The target is the COX assembly mitochondrial protein of Rhodosorus marinus, possibly a single domain of it. The site is a largely helical surface with adjoining loops, and the design set against it is a 65-residue minibinder.

Target sequence: MSTSEDLKERLPVPKANILIAAAWEIGQKCAEENIKFAKCKAEETHIDHCTREAKQVQNCVHRTLVQCNEQCPAEFEEFRHCLQTRPLVLLKLEDCKEHKFKFRNCMARSDKELEAAAEFRNKVWKVEKEQ

Starting binder sequence: SLEEIDKLAKKVAELAENGDFKEASKVLAELIKIVEESPTDDEEEKLLQKGIPAITIYILTRMSQ

The two are predicted to dock like this:
Amino acid sequence: MSTSEDLKERLPVPKANILIAAAWEIGQKCAEENIKFAKCKAEETHIDHCTREAKQVQNCVHRTLVQCNEQCPAEFEEFRHCLQTRPLVLLKLEDCKEHKFKFRNCMARSDKELEAAAEFRNKVWKVEKEQ
Amino acid sequence: SLEEIDKLAKKVAELAENGDFKEASKVLAELIKIVEESPTDDEEEKLLQKGIPAITIYILTRMSQ
Repeated sequence: MSTSEDLKERLPVPKANILIAAAWEIGQKCAEENIKFAKCKAEETHIDHCTREAKQVQNCVHRTLVQCNEQCPAEFEEFRHCLQTRPLVLLKLEDCKEHKFKFRNCMARSDKELEAAAEFRNKVWKVEKEQ
Repeated sequence: SLEEIDKLAKKVAELAENGDFKEASKVLAELIKIVEESPTDDEEEKLLQKGIPAITIYILTRMSQ
């Protein structure tokens, strides 16, 4: 079976369990894009009018999924596989609670490290220029 | 209220998989409204409530392409 990278032009939508495993990260990282889409839909009733905002959400979700696979691949895979083998009530899956914790803690730790590195670069360079 | 959000998100995905994108968009609009009207104090639920609409939008956008 070809990987999604081998078929980039016409990739199928990831299964819902994969997306649900990333739901907390997507909620954290794509909140602004989702809010912009929601505001657009509240003001525009026509289905075709919010395509730019929808694409921004799509790009953010895709980027977030890539981050999940790059930053915490083992934890992400274990969590999404746990969700795949069980009927879903998203917030009450006691059997997948430990997997969720491990994945979320891994992402939170990795995100904080990446954010700190980026903030340090920007802050140090900005302060040095102002002095 | 998380059960309502979960049910609506699954309905959007099913409608999109069946190619009924107009009905899927209508259900998505309802989902976004319910998420905005369902406040919670739990930080974990807040993140999930924000993520489910984005996932649903992603599915709908990819499948309507």

The site spans target helix residues between L19 and V61, others between L90 and R104, and loop residues around P14 and I47. All structures and effects on binding described here come from computational prediction, and none from measurement. Each mutant carries one or more replacements in the binder and is compared with the incumbent, the best design up to that point. The starting design is the initial incumbent. It cannot be placed reliably on the target, so its residues have no dependable contacts.

The first mutant, F21M/L48I/Y58T, removes aromatic rings from binder helices 2 and 3 and swaps a helix 3 leucine for its isomer. It scores below the incumbent. Its placement is also uncertain, so no contact accounts for the decline.

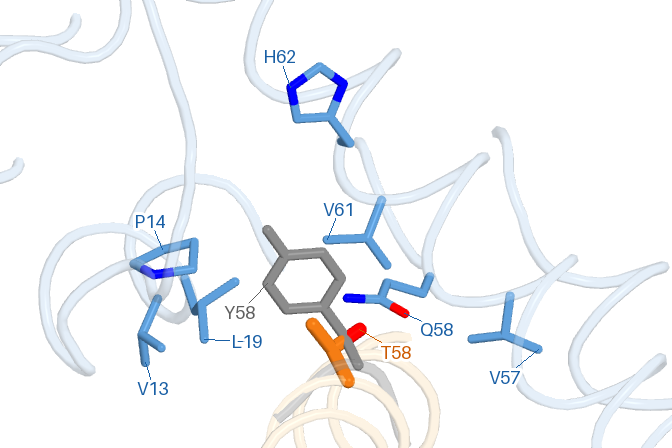
Close-up of Y58T with target P14, L19, Q58 and V61, showing the old side chain in gray, the new one in orange and target residues in blue. Each close-up shows one of several predicted models, with close polar atoms joined by dashes; a bond that most other predictions lack is treated as absent in the text.

D6N/F21L/I32V neutralizes an acid in helix 1 and shrinks two hydrophobic side chains in helix 2. The combination is inferior by the score. No dependable binding mode emerges, and the three effects cannot be separated.

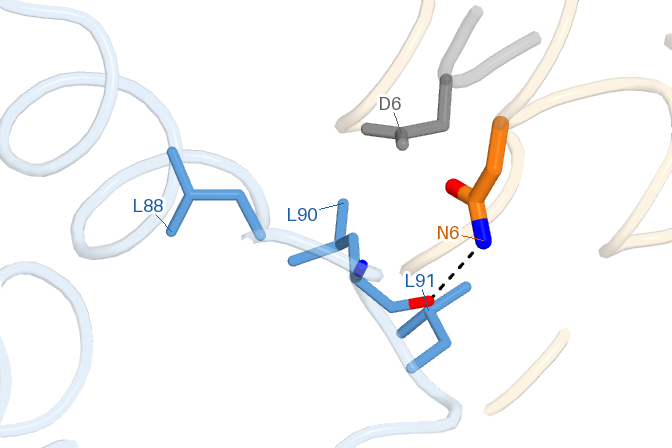
Close-up of D6N with target L88, L90 and L91.

L47T puts a small, polar, β-branched residue in place of a helix 3 leucine. This is predicted to weaken binding. Threonine offers less nonpolar surface and suits a helix less well, but without a credible interface either explanation is conjecture.

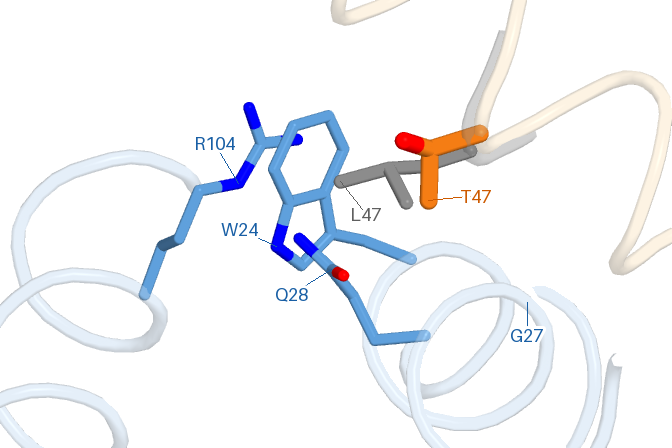
Close-up of L47T with target W24, G27, Q28 and R104.

F21W/E44D/K50T enlarges the ring in helix 2, while shortening an acid and removing a positive charge in helix 3. The mutant scores below the starting design, and its position on the target remains unresolved.

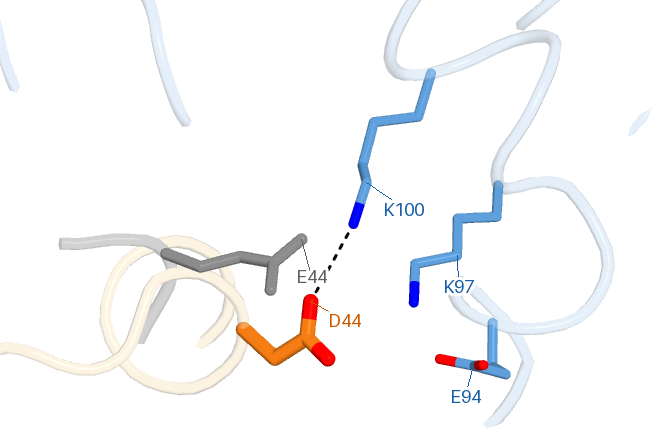
Close-up of E44D with target E94, K97 and K100, the old binder laid onto the new pose.

In K50N/I55A, a helix 3 lysine becomes a neutral amide and an isoleucine is cut back to a methyl group. The pair is predicted to be damaging, with no trustworthy contacts to show why.

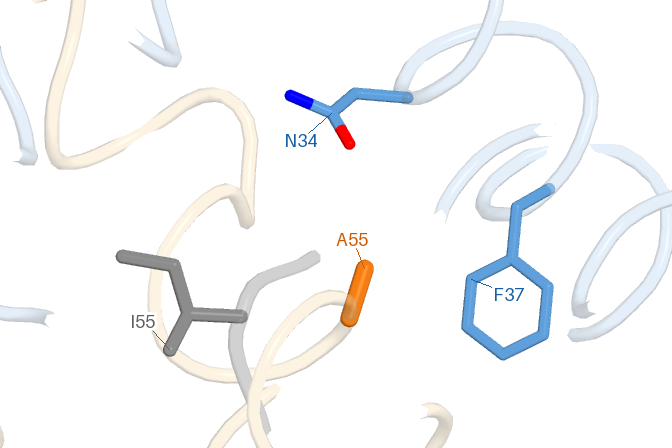
Close-up of I55A with target N34 and F37, the old binder laid onto the new pose.

K50S changes that lysine alone, to a short hydroxyl side chain. It is expected to reduce affinity. Lysine favors a helix more than serine, threonine or asparagine does, which could contribute, although the complex is still too uncertain to tell.

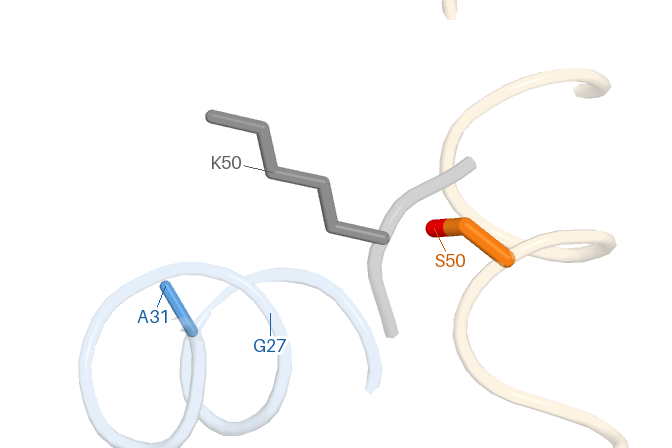
Close-up of K50S with target G27 and A31.

E45T exchanges a helix 3 glutamate for a smaller, uncharged residue. The result is inferior to the incumbent by the score and again lacks a well-defined orientation.

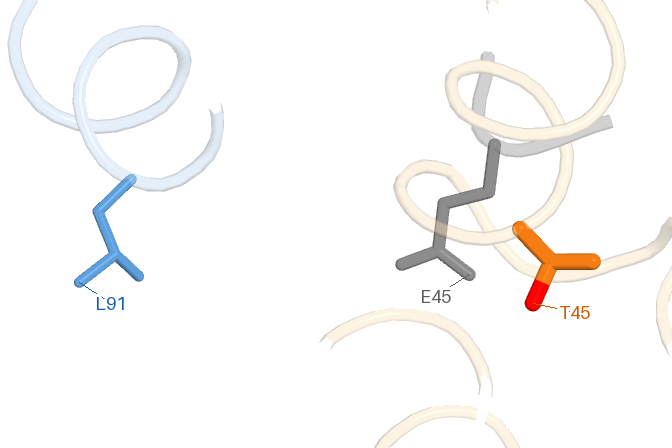
Close-up of E45T with target L91.

I57L preserves size and hydrophobicity in helix 3, moving only the branch point of the side chain. This mutant scores below the starting design. Its docking is unreliable, leaving the difference unexplained.

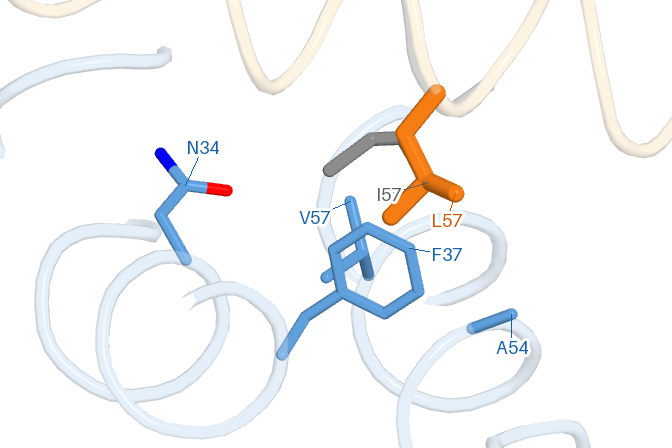
Close-up of I57L with target N34, F37, A54 and V57.

E45A removes the charge at binder position 45 with a residue that readily forms helices. It is predicted to weaken binding, and the placement stays doubtful. Since alanine and threonine both fall short, poor helix propensity is unlikely to be the whole explanation at this position.

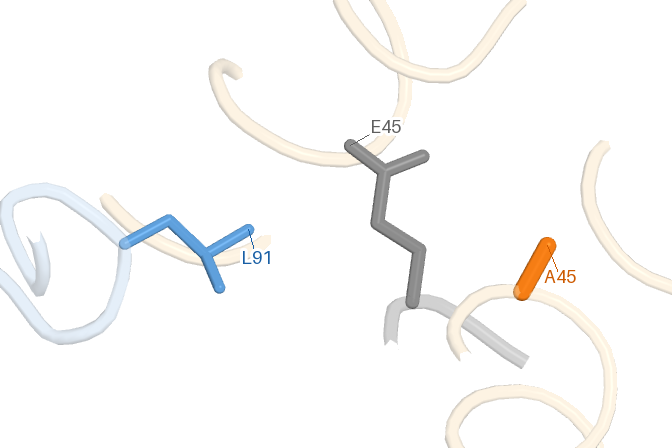
Close-up of E45A with target L91.

F21L/K22G/E44S trims a ring, introduces a flexible glycine into helix 2 and removes an acid from helix 3. Together these replacements are predicted to be damaging. There is no settled interface from which to apportion the effect.

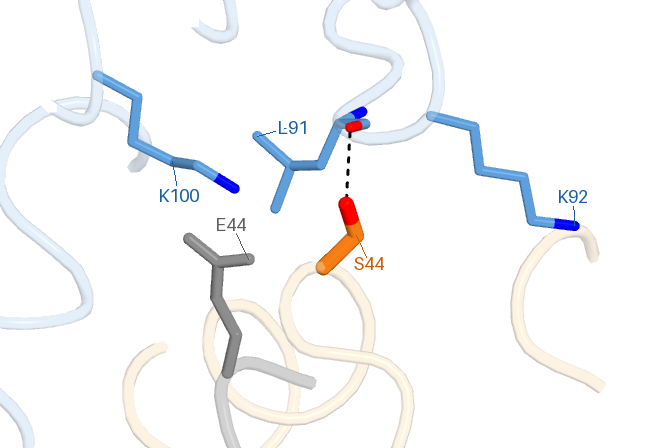
Close-up of E44S with target L91, K92 and K100, the old binder laid onto the new pose.

E44Y/K50E/I57V adds an aromatic ring, reverses a charge and shortens a hydrophobic side chain, all in helix 3. It is inferior by the score, and the prediction once more fails to fix its location. The starting design remains the incumbent.

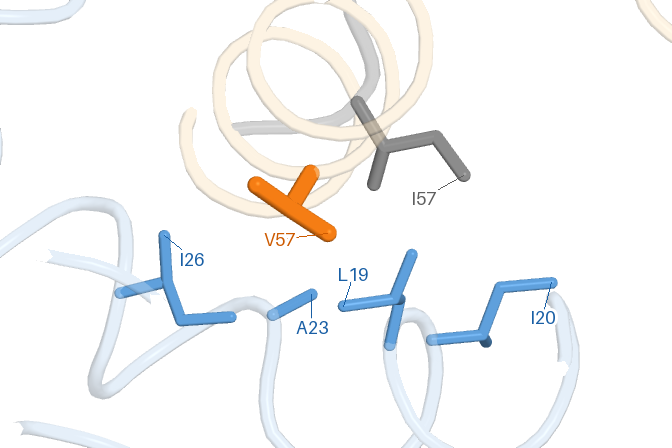
Close-up of I57V with target L19, I20, A23 and I26, the old binder laid onto the new pose.

T61Y replaces a threonine near the end of helix 3, which has no established partner, with a large aromatic residue. The mutant scores far above the starting design and becomes the incumbent. A well-defined complex now appears. Binder Y61 packs against target F37, I47, T51 and A54, and hydrogen-bonds to target K41 and to the backbone of target I47 and H49. Tyrosine probably suits this pocket because its ring covers nonpolar surface while its hydroxyl reaches polar groups at the edge of a loop, a distance threonine cannot span. As the only replacement, it can be credited with the gain.

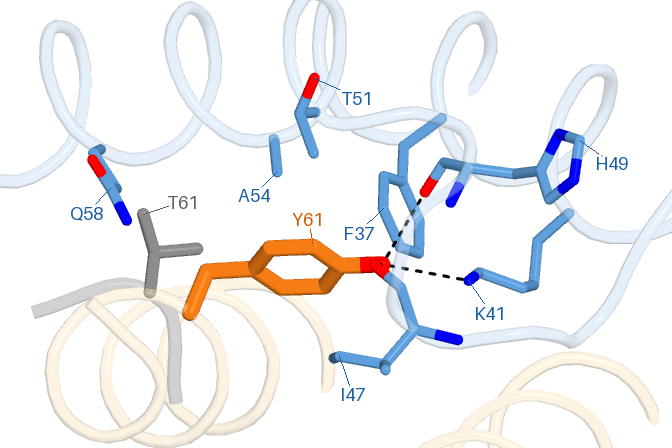
Close-up of T61Y with target F37, K41, I47, H49, T51 and A54.

L48E, made on this new incumbent, places an acid where the binder's leucine rests against target W24. It is predicted to weaken binding greatly. Binder E48 forms a salt bridge with target R104 but gives up the contact with the tryptophan. One helical turn away, binder E44 loses its packing and backbone hydrogen bond with target W24, along with its salt bridge to target K100. A second carboxylate here seems to disrupt the arrangement around the first, and the new ion pair does not compensate.

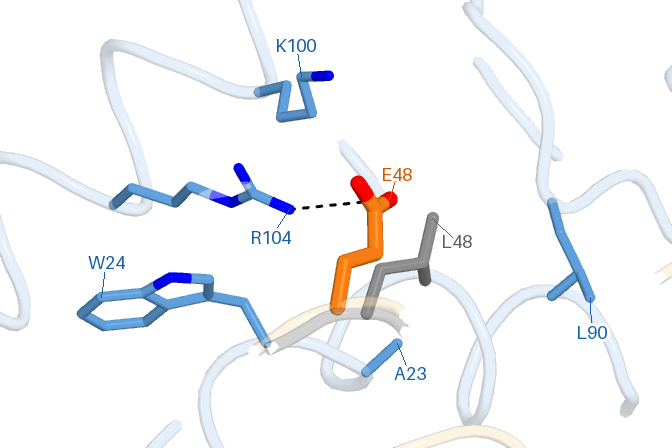
Close-up of L48E with target W24, K100 and R104.

S25N/L48E/A54S combines the same glutamate with two other replacements. In the incumbent, binder S25 hydrogen-bonds to target K41 and the backbone of target T45, and packs against target I47. Binder L48 lies on target W24, and binder A54 only grazes target I26, N34, V57 and V61. The mutant is far inferior by the score.

Binder N25 retains the serine's partners, and binder S54 adds just a faint contact with target C30. This time binder E48 stays against target W24 and pairs with both target K100 and R104, yet binder E44 again stops packing on the tryptophan. Binder K50 also leaves target G27, and binder Y61 loses its bond to the target H49 backbone, while binder R62 gains contact with target L11. L48E is the likeliest cause, since it produces a large drop alone. Both mutants suggest that added salt bridges are a poor exchange for the original packing around target W24.

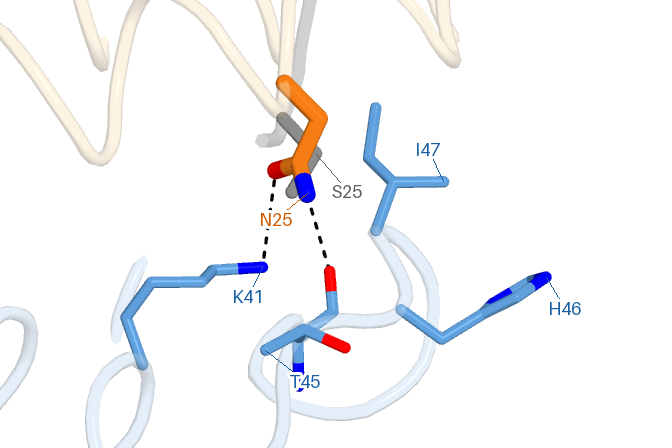
Close-up of S25N with target K41, T45, H46 and I47.

E44D/L60R alters both ends of helix 3. Binder E44 packs against target W24, makes a backbone hydrogen bond with it, and forms salt bridges with target K100 and R104. Binder L60 sits against target I47. The double replacement is expected to reduce affinity sharply, and the T61Y design stays the incumbent. The mutant no longer has a reliable binding mode. Aspartate may be too short to keep the glutamate's interactions, and arginine brings a charge to a nonpolar contact beside binder Y61. Either or both could be responsible.

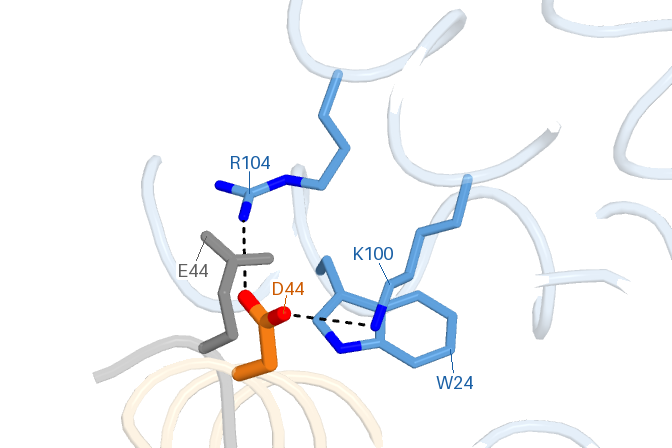
Close-up of E44D with target W24, K100 and R104.

D6M/A54S/R62T affects three separate contacts. Binder D6 lies against target L90, binder A54 makes the glancing contacts described above, and binder R62 packs on target Q58 and hydrogen-bonds to target H62. The mutant is superior by the score and takes over as incumbent.

Binder T62 now packs against target V13 and hydrogen-bonds to target Q58. Binder M6 merely brushes target I20, and binder S54 still makes only light contacts, now including target C30. The packing of binder I52 on target L90 and of binder Y61 on target T51 is lost. Threonine, with a methyl and a hydroxyl group, plausibly fits the mixed surface of a valine and a glutamine, but no mutant isolates its contribution. A54S has now appeared in both a lower-scoring and a higher-scoring combination, so its own effect is unknown.

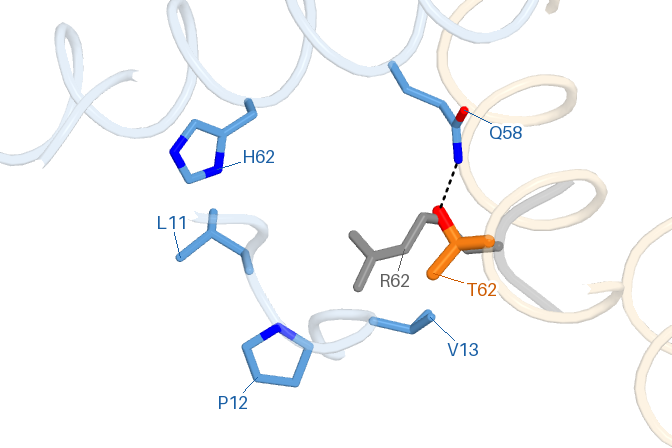
Close-up of R62T with target P12, V13, Q58 and H62.

P53L/Y58F is built on that design. Binder P53 is only marginally in contact with target N34, while binder Y58 packs against target P14, Q58 and V61. The pair is predicted to be advantageous and is carried forward.

Binder L53 packs against target N34, and binder F58 keeps all of the tyrosine's packing partners, suggesting that the hydroxyl is dispensable. Nearby, binder S54 gains a hydrogen bond to target N34, and binder I32 gains packing against target K41. Removing a proline from within helix 3 restores a backbone amide hydrogen and may let the helix settle more closely on the target. That reading is tentative, because the two replacements are tested only together.

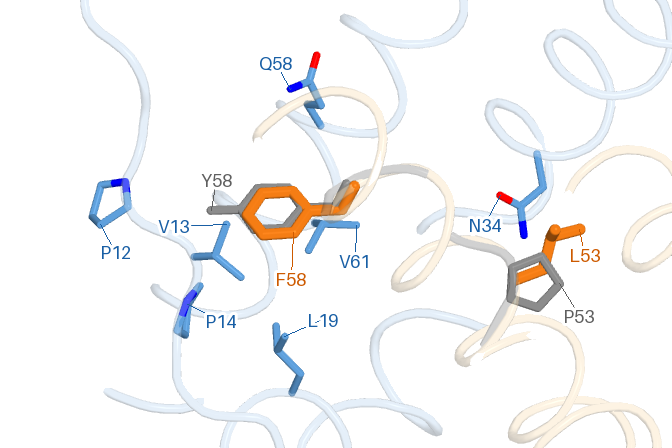
Close-up of Y58F and P53L with target P14, N34, Q58 and V61.

The best design overall is therefore D6M/P53L/A54S/Y58F/T61Y/R62T. It scores far above the starting design, and its interface is predicted with confidence.

Final binder sequence: SLEEIMKLAKKVAELAENGDFKEASKVLAELIKIVEESPTDDEEEKLLQKGILSITIFILYTMSQ

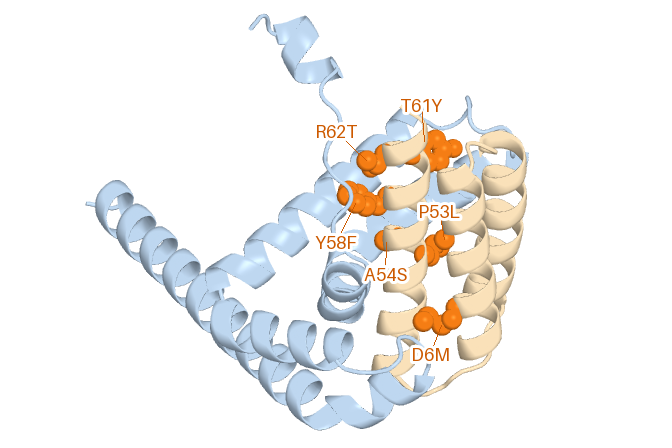
The whole final complex, with the target in pale blue, the binder in pale orange and the side chains that differ from the start as orange spheres.

The predictions favor a binder that lays helix 3 along this target and holds it at both ends. The best-supported feature is tyrosine at binder position 61, with its ring against target F37, I47 and A54 and hydrogen bonds to target K41 and the adjacent loop backbone. Binder F21, L28, I32 and L60 surround this region with hydrophobic side chains, and binder S25 adds hydrogen bonds to target K41 and T45. At the other end, the modelled interface uses leucines at binder positions 47 and 48 against target W24, with a glutamate at position 44 reaching target K100 and R104.

Between these ends, nonpolar binder residues I55, I57, F58 and I59 cover a surface that includes target P14, L19, A23, I26, V57 and V61. Leucine at binder position 53 and serine at 54 engage target N34, and threonine at 62 meets target V13 and Q58, though these three are favored only as parts of combinations. The predictions argue most clearly against glutamate at binder position 48, even when it forms salt bridges, and against shortening the acid at position 44 together with placing arginine at position 60.